# Interface variants of a nanobody against a Bacteroidales HxlR-type protein

The target was an HTH hxlR-type domain-containing protein from Bacteroidales.

Target sequence: MDDTHYREAICPACGIIDRFGDKWSLRILFLLHQKGTLRFNELLRNTPNVSQKMLATALKKLEADKLVNRKLYPEIPPKVEYSLTSLGKSLMSPLDGIIQWALEHSDEILEHRQKTEKQKRV

Starting nanobody (VHH) sequence: QVQLVESGGGLVQPGGSLRLSCAASGRPDVFDDGYGAAWFRQAPGQGLEAVATIDYGDDDIYYADSVKGRFTISRDNSKNTLYLQMNSLRAEDTAVYYCAAEESKWSEKWYWGQGTLVTVSS

Computed backbone of the complex, before any changes:
């Protein structure tokens, strides 16, 4: 594989991954995957320590990237719900693979991290 | 502090047309396409009915079956105004018409106007 082609292919992917790869965006994706369709305040209650502003920002990014759908229902008062799009659902299998890798290697990673942090105390 | 004021109601003969306007004040972006907006109506002695909704971004426009093909919802963020074009009016369209606007991305609250009366009569 040509190094130049590999680097060019990885850079565009980084721009996509950076937008959904943050803590709050990932939690929203998994929560919607698990529970299906949720209102804003249900997402807020099910995402510990997130502020309304952080949740709204993450939802806006996910909507802009076609990963999350927003639907307005003509009820009284009007109801807004969020769910994964088909594209968002297709992302969940790769993400689950990353989660499984992390769970499999967590002890090794955390032990080494702790050892490295103790060495820095001196 | 946000106020919605409907206008354009009045008496019209069957088959006629009216254009309702809902002007927002207190915030310049109430009818920006980043928010949901709606028209509701209440006929004498009846409950509120959703007439039309327009949703965030490229999302769907809803019309009640009774008005589909005759009414058109639209908005103009530069004038901070929501519109309802009502064509081919019928006696059963007689009602008080209310506009509603989504308060913020961070709440499930909606602003409501005071209403404008539309009377369709010979």
């Amino acid at each position: 594989m040509d190094d130049t082609h590999y680097r060019e292919a990885i850079c565009p992917a980084c721009g996509i991954i950076d937008r959904f790869g943050d803590k709050w965006s990932l939690r929203i994706l998994f929560l919607l995957h698990q529970k299906g369709t949720l209102r804003f305040n249900e997402l807020l209650r099910n995402t510990p320590n997130v502020s309304q502003k952080m949740l709204a920002t993450a939802l806006k990014k996910l909507e802009a990237d076609k990963l999350v759908n927003r639907k307005l229902y003509p009820e009284i008062p009007p109801k807004v719900e969020y769910s994964l799009t088909s594209l968002g659902k297709s992302l969940m299998s790769p993400l689950d693979g990353i989660i499984q890798w992390a769970l499999e290697h967590s002890d090794e990673i955390l032990e080494h991290r702790q050892k490295t942090e103790k060495q820095k105390r001196v | 502090q946000v106020q919605l004021v409907e206008s354009g109601g009045g008496l019209v003969q069957p088959g006629g047309s009216l254009r309702l306007s809902c002007a927002a004040s207190g915030r310049p972006d109430v009818f920006d396409d980043g928010y949901g907006a709606a028209w509701f109506r209440q006929a004498p002695g009846q409950g509120l009915e959703a007439v039309a909704t327009i949703d965030y971004g490229d999302d769907d426009i809803y019309y009640a079956d009774s008005v589909k093909g005759r009414f058109t919802i639209s908005r103009d963020n530069s004038k901070n105004t929501l519109y309802l074009q009502m064509n081919s009016l019928r006696a059963e369209d007689t009602a008080v018409y209310y506009c509603a606007a989504e308060e913020s991305k961070w709440s499930e609250k909606w602003y409501w106007g005071q209403g404008t009366l539309v009377t369709v009569s010979s």

All structures and effects were computed rather than measured, with each effect drawn from a comparison of predicted interfaces.

## CDR3 against the target helices

The first mutant carried W106Y in the binder's CDR3 (residues are numbered sequentially along each chain). Where this change was made, predicted affinity climbed. The starting nanobody could not be placed reliably on the target, whereas the mutant settled with Y106 against target F40, A56 and L59, all in helices, and Y82 on a strand. This largely hydrophobic patch may have accommodated a single ring more readily than the bulkier indole of tryptophan. The mutant became the working design.

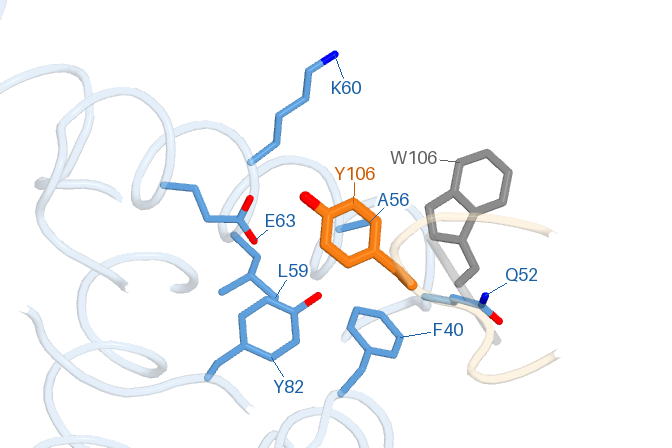
W106Y is shown near target F40, A56, L59 and Y82, with the old side chain in gray, the new one in orange and target residues in blue. Each close-up shows one of several predicted models, with close polar atoms joined by dashes; the discussion ignores those that don't recur across predictions.

The next change was E108N, also in CDR3, and modelled binding worsened sharply. Binder E108 had lain against target R39 and N41, forming a salt bridge with R39 and hydrogen bonds to the N41 side chain and the backbone of F40 and N41. Asparagine is neutral and shorter by one carbon, so it probably could neither pair with the arginine nor span the same donors. No dependable binding mode emerged, and E108 was retained.

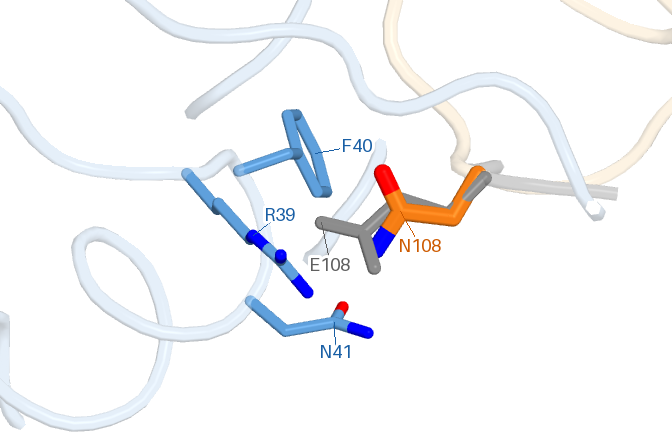
E108N is shown with target R39, F40 and N41.

The predicted affinity of the Y106L mutant, set against the working design, came out behind. Leucine preserved hydrophobic character at the position facing target F40, A56, L59 and Y82, yet the placement of the nanobody became uncertain. Hydrophobicity alone therefore seemed insufficient. A flat ring may have matched the target's aromatic residues better than a shorter, branched side chain. Tyrosine stayed.

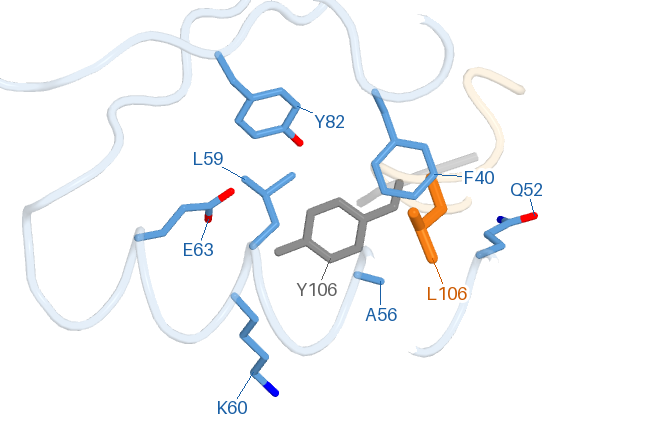
Y106L is laid onto the earlier design's pose, beside target F40, A56, L59 and Y82.

## CDR2 and CDR3 around target R70

Binding after the combined changes D55S, K105W and E108D was predicted to be much weaker. In the working design, D55 of CDR2 had formed a salt bridge with target R70 and rested against R70 and L72. Binder K105 had paired with target E63 and made a backbone hydrogen bond to R70, while binder E108 had engaged target R39 and N41. The mutant removed the charges at 55 and 105 and shortened the acid at 108, and it had no well-defined position on the target. Disrupted charge pairing was a plausible cause, but the loss could not be assigned to any one change. None was kept.

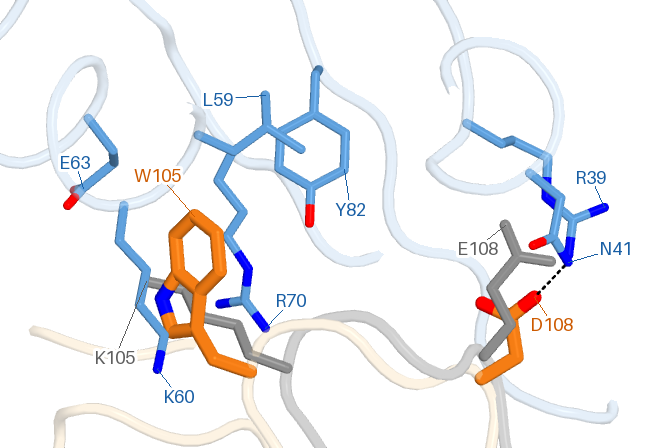
K105W and E108D are shown with target R39, N41, E63 and R70.

Where D55S was made alone, computed affinity fell, though less steeply than in the triple mutant. Serine can form hydrogen bonds but cannot replace a carboxylate opposite target R70, and the complex was again poorly defined. The result suggested that this salt bridge helped to hold CDR2 on the target strand. The working design kept D55.

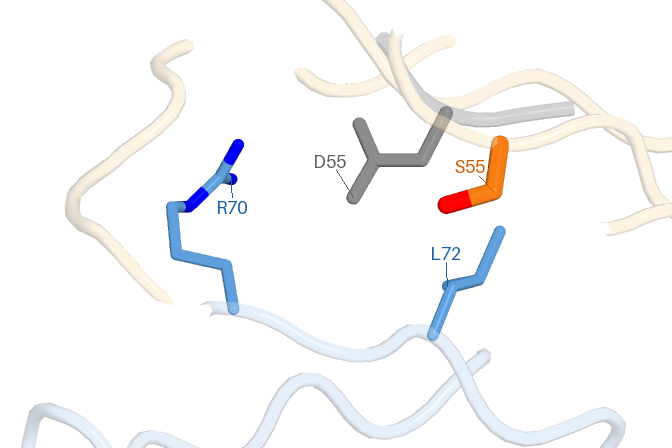
D55S is shown beside target R70 and L72.

At the neighbouring binder position the change was Y56S, and predicted binding improved. Y56 had hydrogen-bonded to target E63 and leaned on R70, whereas S56 only grazed R70. Elsewhere, binder W110 lost its hydrogen bond to the backbone of target P78. These losses did not explain the gain, although a smaller residue may have eased crowding around R70. Y56S was carried forward.

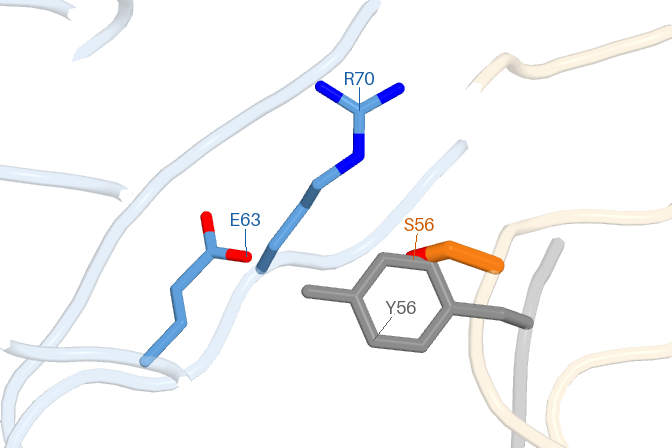
Y56S is shown with target E63 and R70.

The modelled affinity of a mutant combining D55S, E108D and W110F came out far behind that of the updated working design. Besides altering the acids that paired with target R70 and R39, it reduced the size of the ring at binder position 110, where tryptophan had covered target L72 and P78. No reliable complex was obtained. D55S had already been unfavorable alone, but the contributions of the shorter acid and the smaller ring could not be separated. All three changes were dropped.

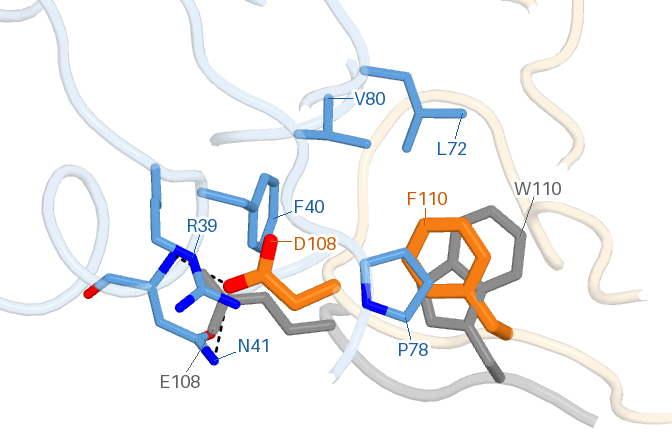
E108D and W110F are shown with target R39, N41, L72 and P78.

## CDR3 across the helices, strands and loop

Binding after E102Q, Y106F and K109E, made together, was predicted to be stronger. At binder position 102, a salt bridge with target R70 gave way to a hydrogen bond from glutamine. Y106 had been contacting only target F40 and A56 in the working design, whereas F106 also reached L59, K60 and Y82. Neither lysine nor glutamate at binder position 109 made a persistent contact, and binder W110 regained its hydrogen bond to the backbone of target P78. Fuller seating of the ring may have helped, but the gain belonged to the set as a whole. All three changes entered the working design.

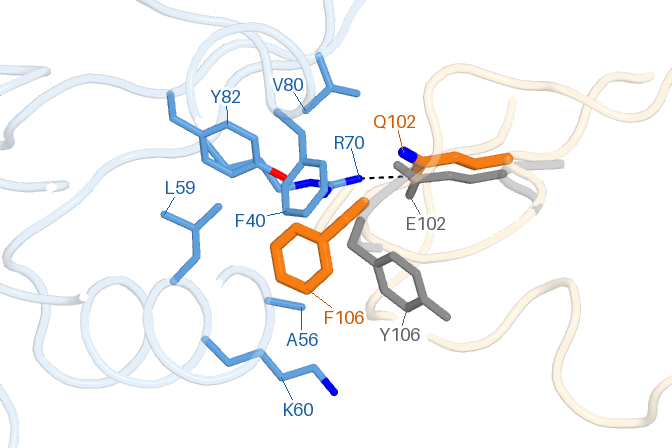
Y106F and E102Q are shown with target F40, A56, L59, K60, R70 and Y82.

Where K105W, F106Y and W110F were combined, predicted affinity dropped steeply. Binder K105 had lain along target K60 and formed a salt bridge with E63, although it also sat near the like charge of R70. Tryptophan replaced that flexible cation with a bulky neutral ring. Phenylalanine at 110 lacked the indole NH that could donate a hydrogen bond to the backbone of target P78, and tyrosine returned a hydroxyl to position 106. With no trustworthy structure for the mutant, these effects remained unresolved, and the working design was unchanged.

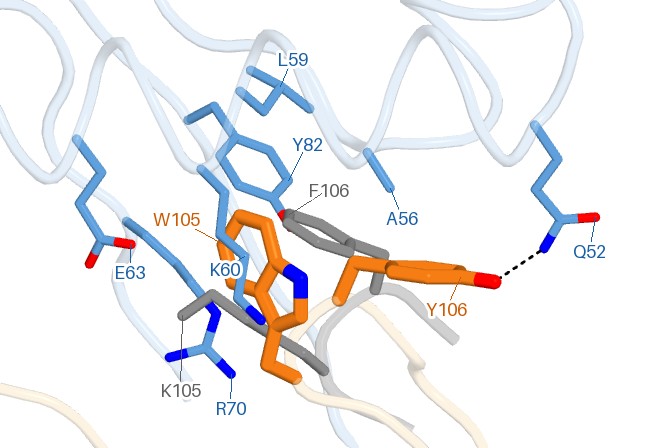
K105W and F106Y are shown with target L59, K60, E63, R70 and Y82.

F106Y was then examined alone, and modelled binding held about level. Y106 kept the packing against target F40, A56, L59 and Y82, lost the contact with K60 and added a hydrogen bond to E63. Binder K105 now packed against target R70 without the close approach of their charges. The added hydrogen bond brought no evident net benefit, perhaps because a hydroxyl must give up water to enter an interface. This result pointed to K105W, W110F or the combination as the source of the preceding loss, and it argued against crediting Y106F alone for the earlier gain. F106 remained in place.

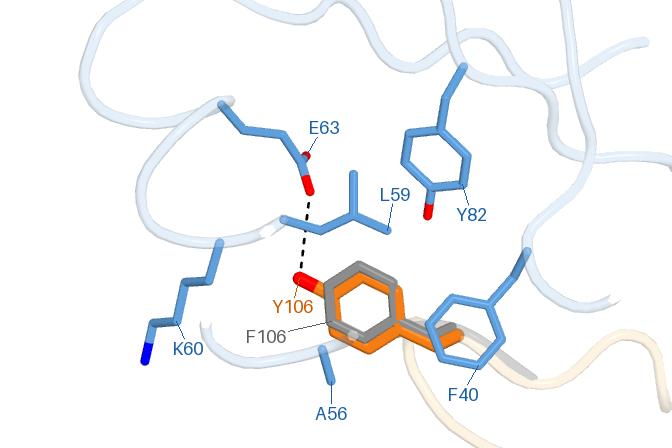
F106Y is shown among target F40, A56, L59, K60, E63 and Y82.

The computed affinity of the Q102D mutant came out far below that of the working design. Binder Q102 had hydrogen-bonded to target R70, and with aspartate the nanobody had no settled orientation. An acid might have been expected to suit an arginine, and glutamate at this position had indeed formed a salt bridge in earlier designs. Length was therefore a likelier explanation than charge, since glutamate and glutamine both extend one carbon further than aspartate. Q102 was kept.

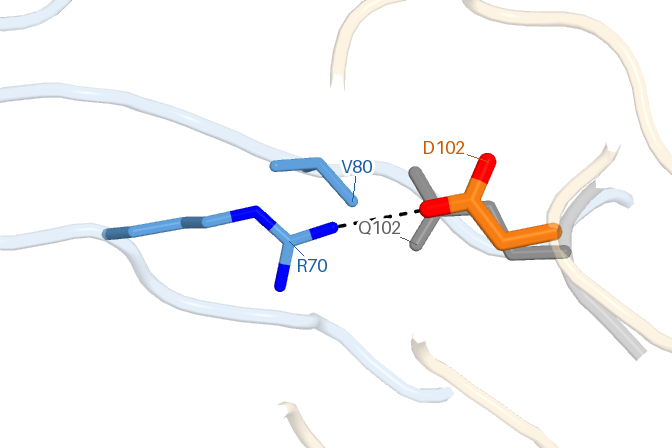
Q102D is shown with target R70 and V80.

Binding after E108Q was predicted to be far weaker. Glutamine has nearly the size and shape of glutamate, but it could not form the salt bridge with target R39. It also replaced an acceptor oxygen with a donor group near target N41. The model gave no convincing complex. Together with E108N, this suggested that a neutral amide was inadequate at either length and that the carboxylate itself mattered. E108 was again retained.

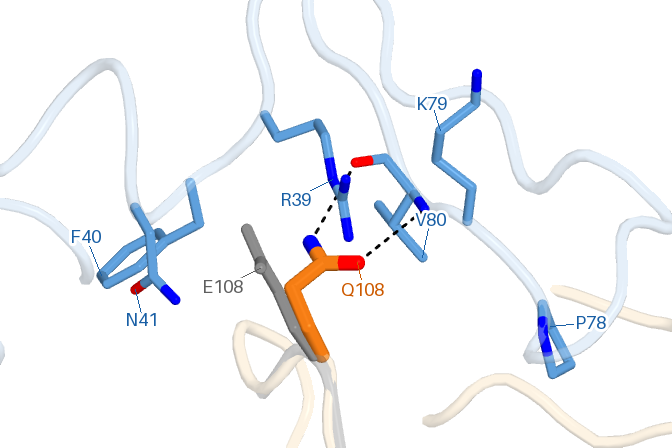
E108Q is shown with target R39, F40, N41 and P78.

Where G34Q in CDR1 was combined with Q102W and W110Y, expected affinity fell markedly. Binder G34 had made only glancing contact with target R70, Q102 had hydrogen-bonded to that arginine, and W110 had spanned target L72 and P78. Larger residues at 34 and 102 may have crowded R70, while tyrosine at 110 offered a smaller ring surface and a differently placed donor. The mutant could not be positioned with confidence, so none of these explanations was singled out. It was set aside.

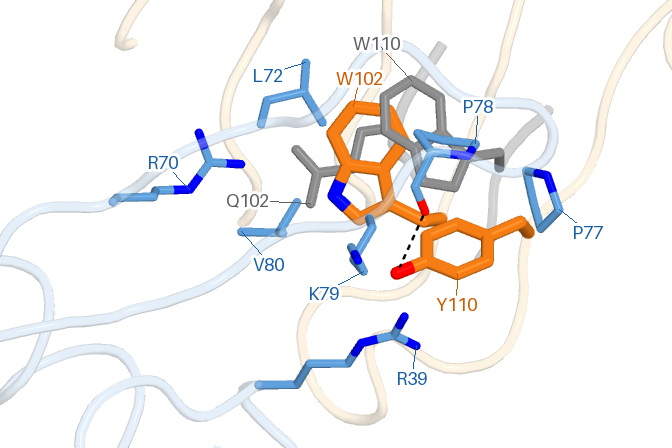
W110Y and Q102W are shown with target R70, L72, P77 and P78.

The following mutant carried F106G, and predicted binding worsened greatly. The phenyl ring had contacted target F40, A56, L59, K60 and Y82, whereas glycine merely brushed F40. The effects extended to other binder residues. K105 lost its salt bridge with target E63 and exchanged proximity to R70 for proximity to the similarly positive K60, and framework W112 lost its contact with target P77. The ring thus appeared both to fill the hydrophobic patch and to position the surrounding loop, although the flexibility of glycine may also have contributed. The change was rejected.

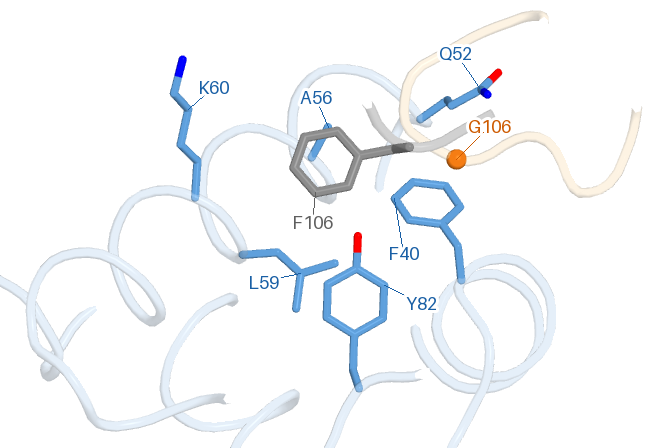
F106G is shown with target F40, A56, L59, K60 and Y82.

## The CDR1 edge and the CDR3 contacts

The predicted affinity of the G34D mutant, compared with the working design, came out ahead. Like the glycine before it, binder D34 scarcely touched target R70. The new contacts arose in CDR2, where D60 packed against target K71 and hydrogen-bonded to the backbone of L72. Direct contacts at position 34 did not account for the improvement. An added negative charge may have suited the nearby basic target residues, or replacing glycine may have restrained the binder's backbone. G34D joined the working design.

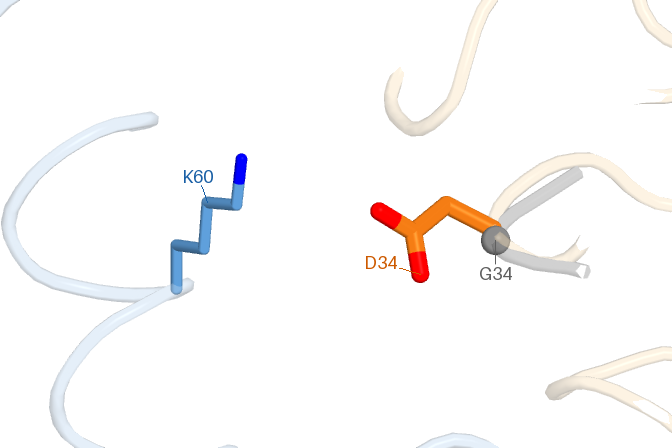
G34D is shown with target K60.

Binding after K105E, E108Y and W110L was computed to be much weaker. K105E put an acid where lysine had paired with target E63, and E108Y removed the carboxylate that had engaged target R39 and N41. W110L removed an indole that had lain against target L72, P77 and P78 and hydrogen-bonded to the P78 backbone. Each change was a plausible liability, but their effects were not isolated, and no consistent binding mode was found. The mutant was not carried forward.

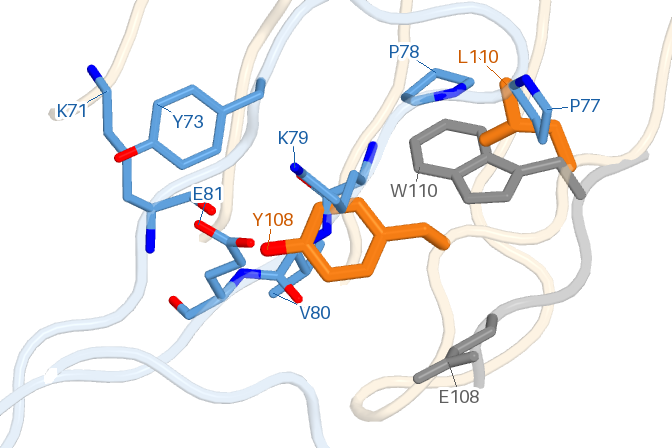
E108Y and W110L are laid onto the earlier design's pose, near target K71, Y73, P77, P78 and V80.

## The interface as a whole

The best design overall was the working design that incorporated G34D. It differed from the start by G34D, Y56S, E102Q, W106F and K109E, ranked far above it in predicted binding, and had a confidently modelled interface.

Final sequence: QVQLVESGGGLVQPGGSLRLSCAASGRPDVFDDDYGAAWFRQAPGQGLEAVATIDSGDDDIYYADSVKGRFTISRDNSKNTLYLQMNSLRAEDTAVYYCAAQESKFSEEWYWGQGTLVTVSS

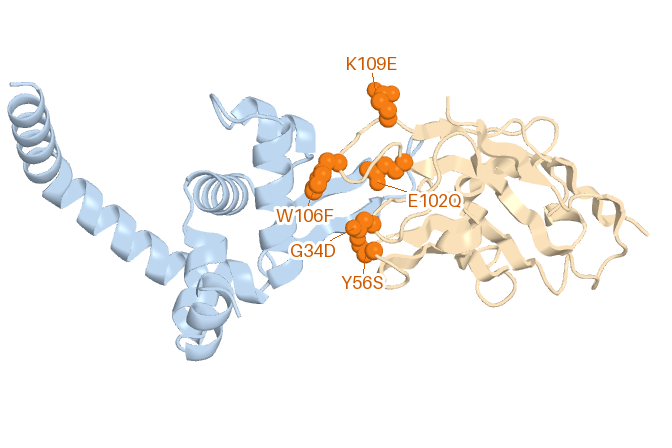
The whole final complex is shown with the target in pale blue, the binder in pale orange and the side chains that differ from the start as orange spheres.

The predictions favored a binder that placed a single aromatic ring, phenylalanine or tyrosine, at position 106 against target F40, A56, L59 and Y82. Around that ring they favored polar partners of suitable charge and reach: glutamate at 108 for target R39 and N41, aspartate at 55 for target R70, and a side chain of glutamine's length at 102 for the same arginine. Serine was preferred to tyrosine at 56, and aspartate to glycine at 34, although neither preferred residue made much direct contact.

Binder K105, opposite target E63, and W110, against target L72, P77 and P78, also appeared to carry the interface, but they were only ever replaced alongside other changes. Further contacts were modelled but never varied. Binder F40, L48, A50, T53, Y62 and W112 packed around the target loop from P74 to P78, and binder D60 formed a salt bridge with target K71.

The predictions disfavored tryptophan, leucine and especially glycine at binder position 106, neutral amides at 108, serine at 55 and the short aspartate at 102. They also disfavored every tested combination that replaced K105 or W110.